The target is AMP nucleosidase from Pigmentibacter.

Target sequence: MNFALPPSIALYYSTASNLPNDLINEGFNIGTYFGKLACNLILENSKNCPLTTSIIEGSLQQKKSNEFFYAKSKEEKIINSDILLFLPGGLETLEDLLFCFNYNKNLNLKKTIIIYNFSNFYENLLNWFEEVSLINIINSSSDLFCICQNLHEINYFFNEE

Starting binder: MTEEEVNDALRALFRKYSGIRSYYNYHINKAEKRGDEEKVERLEKELEEKKEEYKKEKEELLEKREEVRQ

Structure prediction before any mutation:
């Protein structure tokens, strides 16, 4: 029994206009999942973004009262969210990831950061984090984020016990 | 066990614990916001147990890696 308000989800992802169909379809699945939960979504503010469109379409199909937002700043996106979910993306997405690590840590905001490793997109980055943590260059990089490979693992994360 | 196999096990252990820690921290923070002190204490105890399991498994794998390198 869950009477708490649903979390607000900040989504970080590629805003490219030419993305693989399986990534666009996964955007729809992500939107469907959070739409069923009536989670407010904070999206990437970019013109003609097919991934944004697919996320919104999946969410709207659930016919819930959740809302979609575009933050005015990187800080506002973090502050207004409970969960920072990183879908596949490029350099701007990686820049945002590092900004979120530092901002979350420096202000002790305790936001949950999830790297969504769809089709192993982030495998090389994750191997780098694992290596630098093993040689102690980064203290406790396991404290920075968690990794979800698919929607099932995201769903498990939100289930208590 | 080869060194490669040990390194693969270390990486898998890292990812497993990262997920466990994040799960507990999320639900601990949620319980704190609700003022549910009993749940916070229970979840913090469970997380501490998971931390100790992770530390033991990591130490065992690091010992195996040292043995293989000799």
């Amino acid at each position: 029994m869950n009477f708490a308000l649903p979390p607000s989800i900040a989504l970080y992802y590629s805003t490219a206009s030419n993305l693989p169909n399986d990534l666009i379809n996964e955007g729809f699945n992500i939107g469907t999942y959070f739409g069923k939960l009536a989670c407010n979504l904070i999206l990437e503010n970019s013109k003609n973004c097919p991934l944004t469109t697919s996320i919104i379409e999946g969410s709207l199909q659930q016919k819930k009262s959740n809302e979609f937002f575009y933050a005015k700043s990187k800080e506002e996106k973090i502050i207004n969210s409970d969960i920072l979910l990183f879908l596949p993306g490029g350099l701007e997405t990686l820049e945002d990831l590092l900004f979120c690590f530092n901002y979350n840590k420096n202000l002790n905001l305790k936001k949950t950061i999830i790297i969504y490793n769809f089709s192993n997109f982030y495998e090389n980055l994750l191997n780098w984090f694992e290596e630098v943590s093993l040689i102690n260059i980064i203290n406790s990089s396991s404290d920075l984020f968690c990794i979800c490979q698919n929607l099932h693992e995201i769903n498990y994360f939100f289930n208590e016990e | 066990m080869t060194e490669e196999e040990v390194n693969d096990a270390l990486r898998a252990l890292f990812r497993k614990y990262s997920g466990i820690r994040s799960y507990y921290n999320y639900h601990i923070n949620k319980a704190e916001k609700r003022g549910d002190e009993e749940k916070v204490e229970r979840l913090e105890k469970e997380l501490e147990e998971k931390k100790e399991e992770y530390k033991k498994e990591k130490e065992e794998l690091l010992e195996k890696r040292e043995e293989v390198r000799q």

The complexes and the binding effects described here all come from structure-based computation; nothing was measured in a laboratory.

The first variant carried F14→W. F14 sits on the binder's first helix, where it packed against the target's E130, S141 and S142. Predicted binding was essentially unchanged, so F14 stayed. W14 kept those three neighbors, added the target's F129, F145 and I147, and formed a hydrogen bond to S141. Elsewhere, the salt bridge from the binder's K30 to the target's E160 disappeared. That loss may have offset the larger aromatic surface, though the contacts don't settle it.

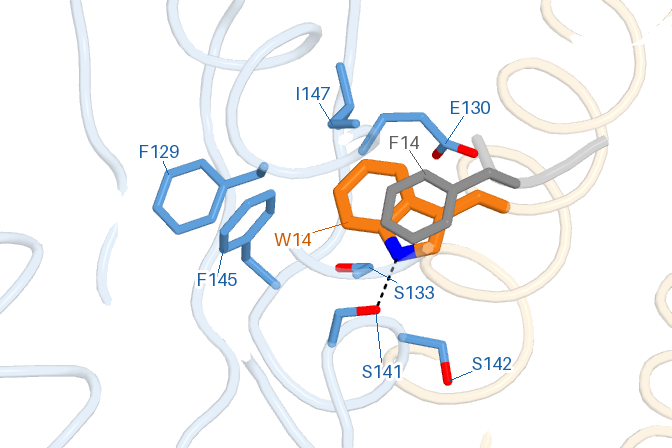
F14→W in orange over the old side chain in gray, with the target's F129, E130, S141, S142, F145 and I147 among the residues in blue. Here and below, any dashes link polar atoms that lie close in one sampled model; some don't hold up in repeat predictions, and the text doesn't count them.

Next came a double mutation, F14→L with R15→I. F14 made the contacts just described. Its neighbor R15 formed salt bridges with the target's E123 and E130 and packed on L126, E130 and I147. Predicted binding was weaker, and the starting design remained the running best. Neither new side chain could be placed reliably in the model. Isoleucine can't replace arginine's positive charge beside two glutamates, which may have contributed, but the pair doesn't show how much each mutation cost.

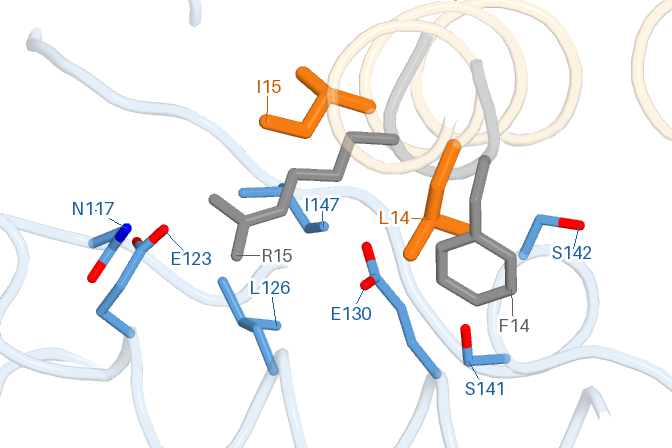
F14→L and R15→I, drawn with the target's E123, L126, E130, S141, S142 and I147.

Another pair followed: F14→Y and Y26→R. Y26 lies further along the same helix, and it packed against the target's I83, F157 and F158. The computation gave a predicted loss, and neither mutation was kept. The model offered no dependable position for either replacement. Putting a charged arginine where a tyrosine had met nonpolar residues is a plausible problem, but F14→Y changed at the same time, so the blame can't be assigned.

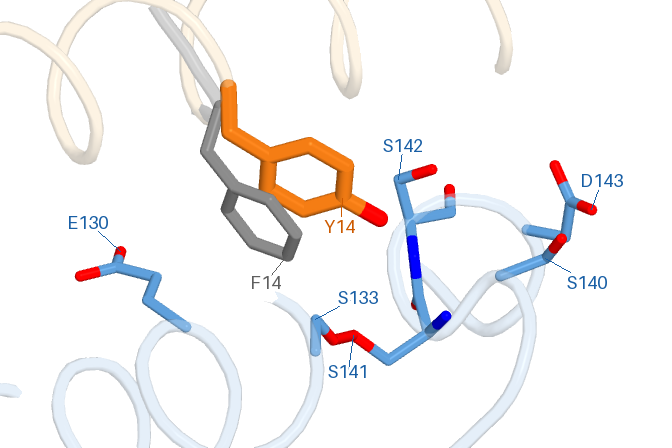
F14→Y, with the variant laid onto the earlier design's pose, near the target's E130, S133, S141 and S142.

The next variant changed position 14 alone, F14→M, starting again from F14 and its contacts with the target's E130, S141 and S142. Predicted binding was much stronger, and M14 was carried forward in the new running best. M14 still packed on E130 but now also met L134, giving up the two serines. A likely reason is that methionine's flexible, nonpolar chain suits the nonpolar L134 better than the phenylalanine ring did.

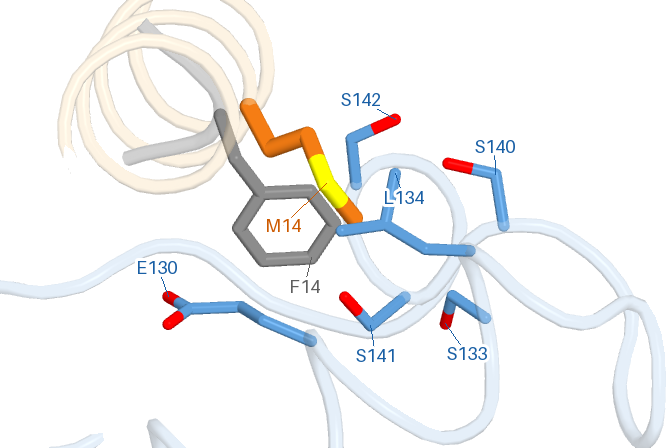
F14→M beside the target's E130, L134, S141 and S142.

With M14 in place, S18→G removed a small polar side chain that had packed on the target's S142. Predicted binding held level, and S18 was retained. G18 had only slight contact with S142, F145 and C146. Around it, the binder's N7 gained packing on L134, M14 on S133 and Y17 on S142, while R21 lost its salt bridge to D143 and H27 its packing on F158. The serine's side chain seems to have contributed little here.

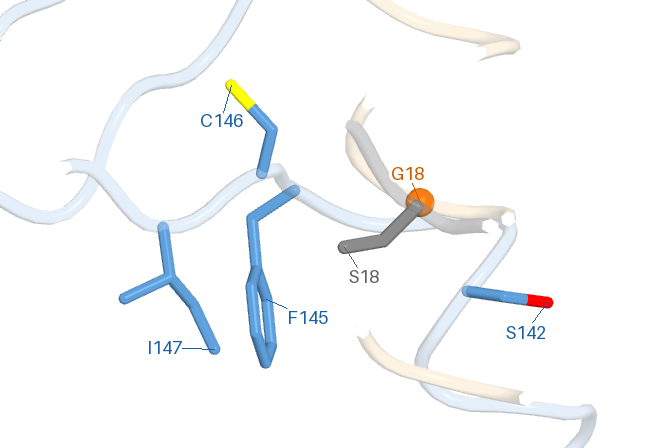
S18→G, shown with the target's S142, F145, C146 and I147.

Y23→F and R34→Y were then made together. Y23 packed on the target's F157, and its side chain hydrogen-bonded to the backbone of N159. R34, near the end of the first helix, made only slight contact with A4 and E160. There was no real change in predicted binding, and the running best stood. F23 kept the packing on F157 without the hydrogen bond, while Y34 packed on A4 and bonded to the backbone of L5. The two effects may have balanced, but the pair can't show that.

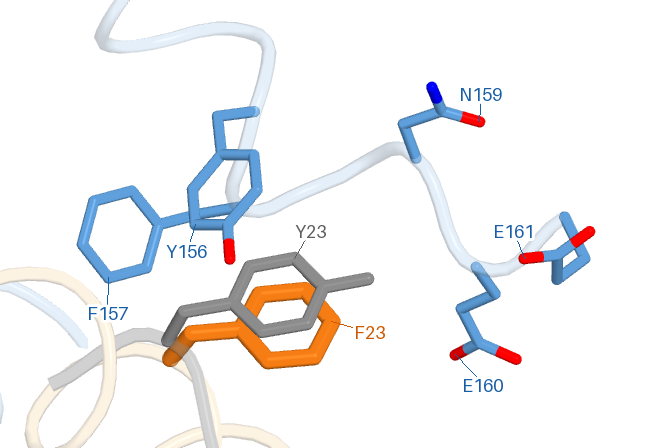
Y23→F, with the target's F157, N159, E160 and E161 among the residues drawn.

R15→Q came next, on its own. In the running best, R15 held salt bridges with the target's E123 and E130, a hydrogen bond to N127, and packing on L126, E130 and I147. Predicted binding became weaker, and R15 stayed. Q15 packed only on I147. R11 gained packing on L134, and the backbone of S22 a hydrogen bond to T112, but M14 lost E130 and R21 lost its salt bridge to D143. Glutamine is polar but uncharged, so it probably couldn't make up for the lost attraction to the two glutamates.

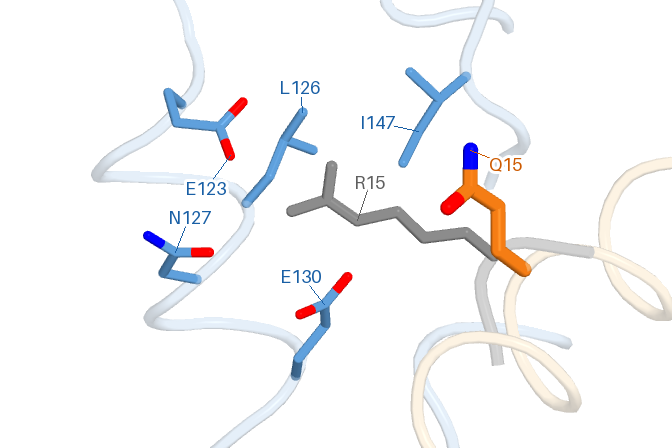
R15→Q, with the target's E123, L126, N127, E130 and I147.

The following variant combined S18→I with K39→H. S18 packed on the target's S142; K39, on the binder's second helix, formed a salt bridge with E160. The result was a large predicted loss, so both original residues remained. I18 packed on F145 instead of S142, and H39 packed on E160 and hydrogen-bonded to it. Salt bridges and hydrogen bonds elsewhere were lost too, including K30 to E160 and Y23 to the backbone of N159. Isoleucine's extra bulk may be a poor fit at position 18, but K39→H was never tried separately.

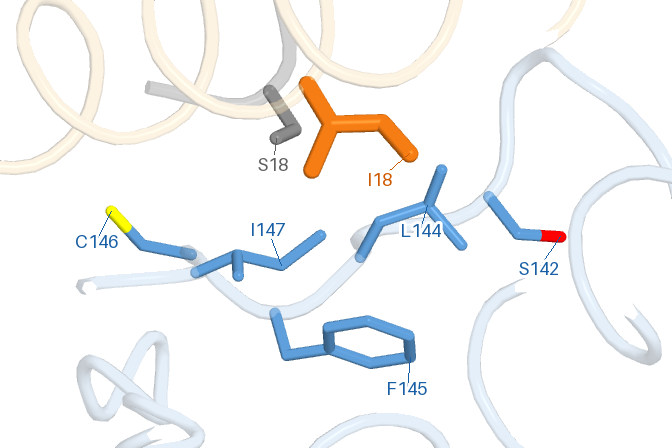
S18→I among the target's S142, L144, F145, C146 and I147.

One turn before M14, R11 packed on the target's E130 and made a salt bridge with E131. The mutation was R11→H. This time predicted binding was stronger, and H11 joined M14 in the running best. H11 hydrogen-bonded to N127, E130 and E131 and packed on all three. The binder's R65, on the second helix, also gained a salt bridge with E131, while N29 lost its hydrogen bond to the backbone of K110. Histidine's polar ring appears to suit this cluster of polar and acidic side chains.

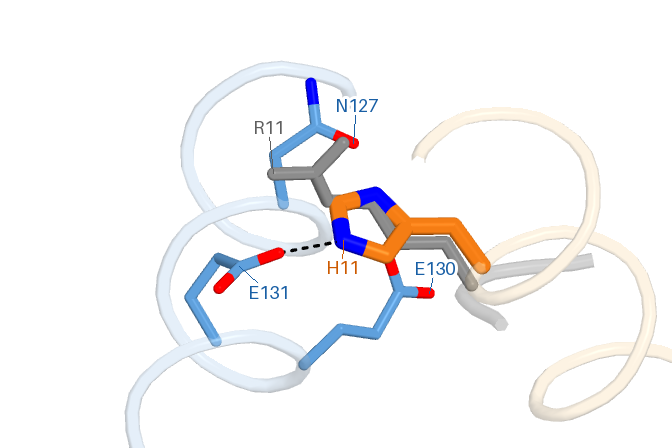
R11→H beside the target's N127, E130 and E131.

R15→W returned to the arginine that bridged the target's E123 and E130, bonded to N127, and packed on L126, E130 and I147. Predicted binding was far weaker, and R15 was kept. W15 gained packing on F129 and F145 and a hydrogen bond to E130, yet the binder shifted on the target, H11 lost its packing on N127 and E131, and M14 lost L134. More aromatic contact evidently didn't compensate for the missing positive charge.

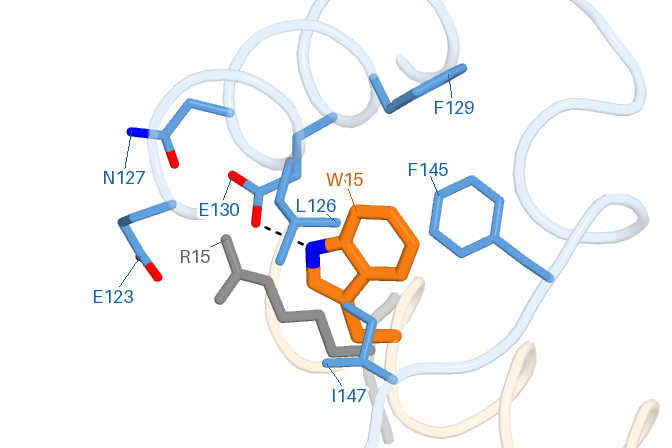
R15→W, with the target's E123, L126, N127, F129, E130, F145 and I147.

S18→D put a negative charge where S18 had packed on the target's S142 and C146. The prediction was weaker binding, leaving S18 in place. D18 only grazed F145 and C146. A charged side chain next to these largely nonpolar neighbors is a reasonable explanation for the loss.

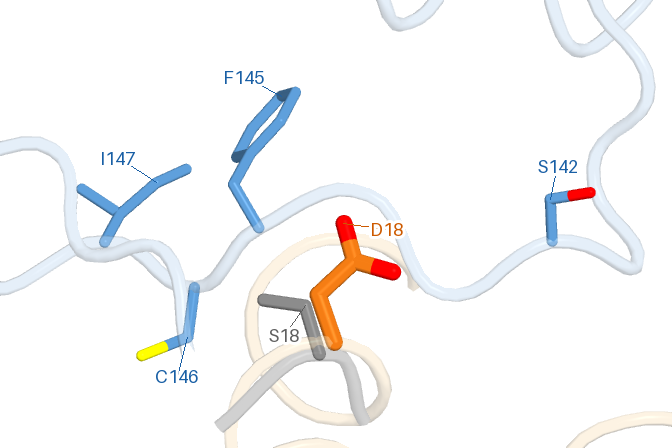
S18→D, with the target's S142, F145, C146 and I147.

In R21→A, a long, charged side chain was cut back to a methyl group. R21 had packed on the target's S142 and D143, hydrogen-bonded to their backbones, and formed a salt bridge with D143. Despite that list, predicted binding was about the same, and R21 stayed for the time being. A21 had only slight contact with S142, although the binder's Y17 gained packing there. The arginine's contacts apparently added little net benefit, perhaps because holding a long, flexible chain in place has its own cost.

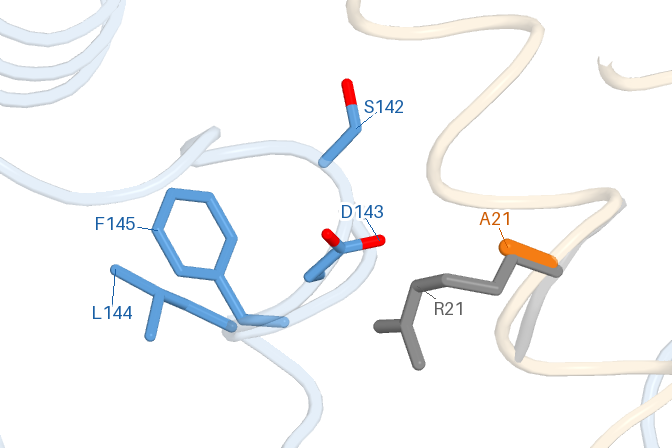
R21→A, shown with the target's S142, D143, L144 and F145.

K58→R, on the second helix, exchanged one positively charged side chain for another. K58 made only marginal contact with the target's L134. Predicted binding didn't move appreciably, and K58 was retained. R58 lightly touched S133 as well as L134, and N29 regained its hydrogen bond to the backbone of K110. With the charge unchanged and so little contact before or after, a small effect is unsurprising.

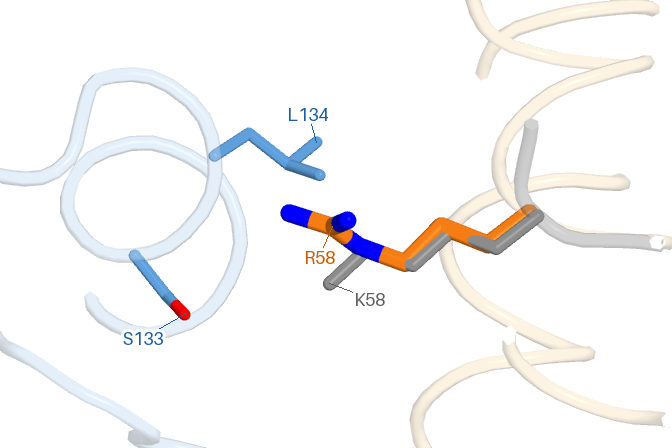
K58→R near the target's S133 and L134.

M14→Y went back to position 14, where M14 packed on the target's E130 and L134. It brought a large predicted loss, and M14 was kept. Y14 packed on E130, S133 and S142 and hydrogen-bonded to the backbone of S142, but it no longer met L134. H11 also lost its packing on E131, and S18 its packing on C146. The new hydrogen bond evidently didn't replace the nonpolar contact with L134.

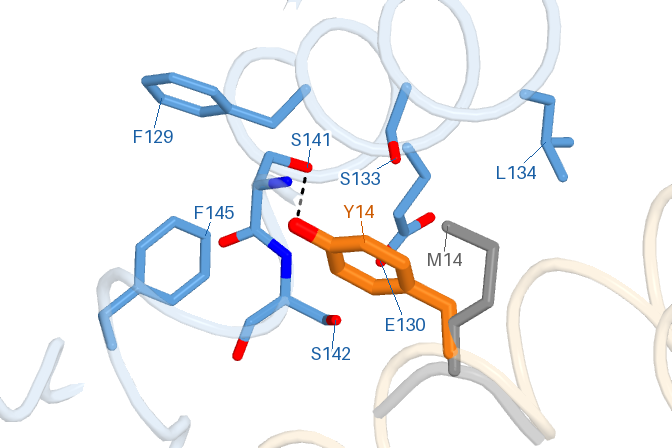
M14→Y, with E130, S133, L134 and S142 among the target residues drawn.

R21→M and Y23→V were introduced together. R21 had the S142 and D143 contacts already described, while Y23 packed on the target's F157 and hydrogen-bonded to the backbones of N159 and E161. Predicted binding was nearly identical, and neither mutation was carried forward. M21 only brushed S142 and D143; V23 packed on Y156 and F157. Nonpolar packing may have made up for the lost polar contacts, although a paired change can't confirm it.

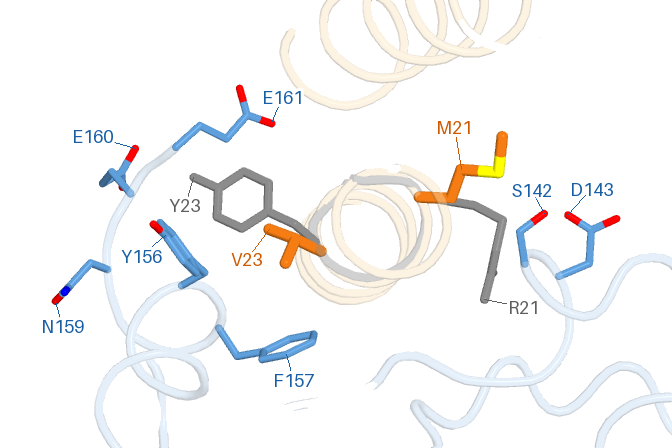
Y23→V and R21→M, with the target's S142, D143, Y156, F157, N159 and E161 among the residues shown.

In R15→V, a short nonpolar side chain took over from the arginine that contacted the target's E123, L126, N127, E130 and I147. Predicted binding dropped sharply, and R15 remained. V15 made only faint contact with I147. The backbone of S22 gained a hydrogen bond to T112, and N25 and N29 found new contacts at K110 and L109, but H11 lost its contacts with E131 and its packing on N127. Valine has neither the charge nor the length to replace R15's contacts with the glutamates.

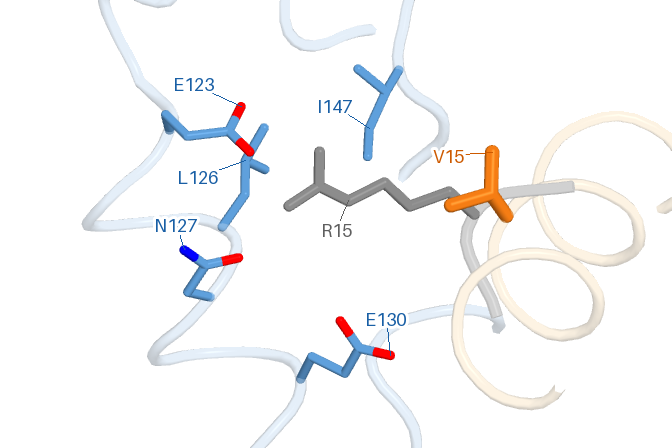
R15→V among the target's E123, L126, N127, E130 and I147.

R15→M tested a longer nonpolar chain at the same place, again giving up the salt bridges to the target's E123 and E130 and the hydrogen bond to N127. The computation again showed a much weaker predicted binder, and R15 stayed. M15 had no reliable modelled position, so its contacts can't be compared. The result still fits a need for positive charge here, since methionine has length but no charge.

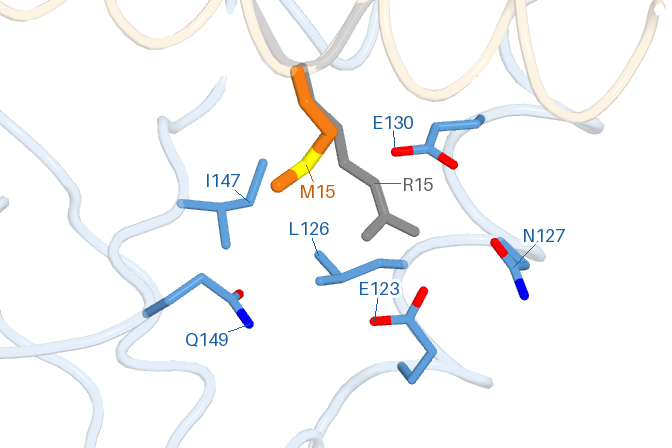
R15→M, with the variant laid onto the earlier design's pose, near the target's E123, L126, N127, E130 and I147.

R21→A reappeared, now paired with H27→F. H27 packed on the target's E160 and hydrogen-bonded to the backbone of F157. Predicted binding was stronger, and both mutations entered the running best. A21 again barely met S142, while F27 packed on Y156, F157 and E160. M14's backbone gained a hydrogen bond to S142, though Y23 lost its contacts with F157 and N159. Since R21→A alone had made no clear difference, the gain points to H27→F, plausibly through aromatic packing on Y156 and F157; H27→F was never tried alone.

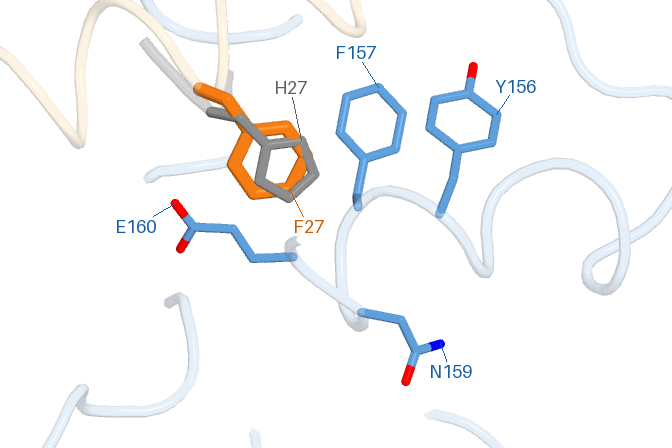
H27→F beside the target's Y156, F157, N159 and E160.

Finally, R15→Q was combined with R65→Q. R15 still had its full set of contacts around the target's E123 and E130, and R65 held a salt bridge with E131. Predicted binding was far weaker, and both arginines were kept. The modelled binder took up a different pose, with Q15 only lightly touching F157 and Q65 making no lasting contact. Removing two positive charges from an acidic surface may explain the loss, but the pair can't separate their shares.

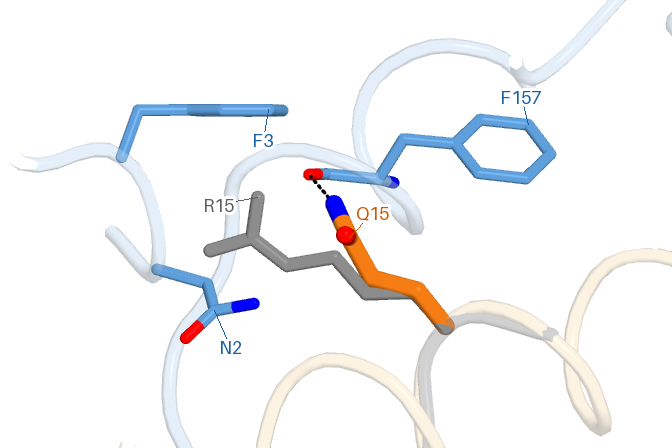
R15→Q, with the old binder laid onto the new pose, near the target's N2, F3 and F157.

The overall best was therefore the design carrying R11→H, F14→M, R21→A and H27→F. Its predicted binding is much stronger than that of the starting design.

Final binder: MTEEEVNDALHALMRKYSGIASYYNYFINKAEKRGDEEKVERLEKELEEKKEEYKKEKEELLEKREEVRQ

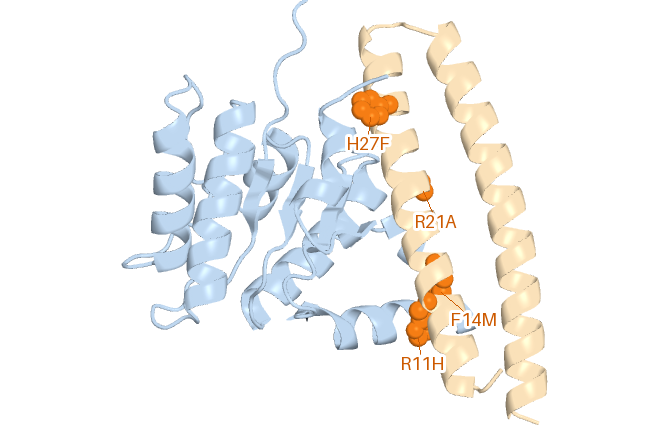
The whole final complex, with the target in pale blue, the binder in pale orange, and the side chains that differ from the start as orange spheres.

Taken together, the predictions favor a binder whose first helix changes character along its length. Position 15 should be arginine, facing the target's E123, N127 and E130. Every replacement there came with a predicted loss, whether polar, aromatic or nonpolar, and four of the six were tested alone. Position 11 favors histidine, a polar side chain among N127, E130 and E131.

Position 14 favors methionine, which reaches L134. Tryptophan was no better than the original phenylalanine, and tyrosine did badly on its own against methionine. Leucine was tried only alongside a change at R15, so it remains unresolved. Position 18 wants something small: serine and glycine were about equal and aspartate was worse, while the poor result for isoleucine is clouded by its partner mutation.

Near the target's Y156 and F157, an aromatic side chain at position 27 looks favorable, with the reservation that it arrived together with R21→A. Position 23 tolerated phenylalanine and valine, each in a pair, so its hydroxyl doesn't look essential. Position 21 is permissive too, and alanine suffices despite the arginine's many contacts. On the second helix, K39 and R65 form salt bridges with E160 and E131, but their individual worth was never isolated.

What to avoid, on these predictions, is giving up the positive charge at position 15, placing a negative charge at position 18, or judging a mutation by how many contacts it adds. W15 gained several neighbors and still fared much worse, while A21 gave up nearly all of the arginine's contacts at almost no predicted cost.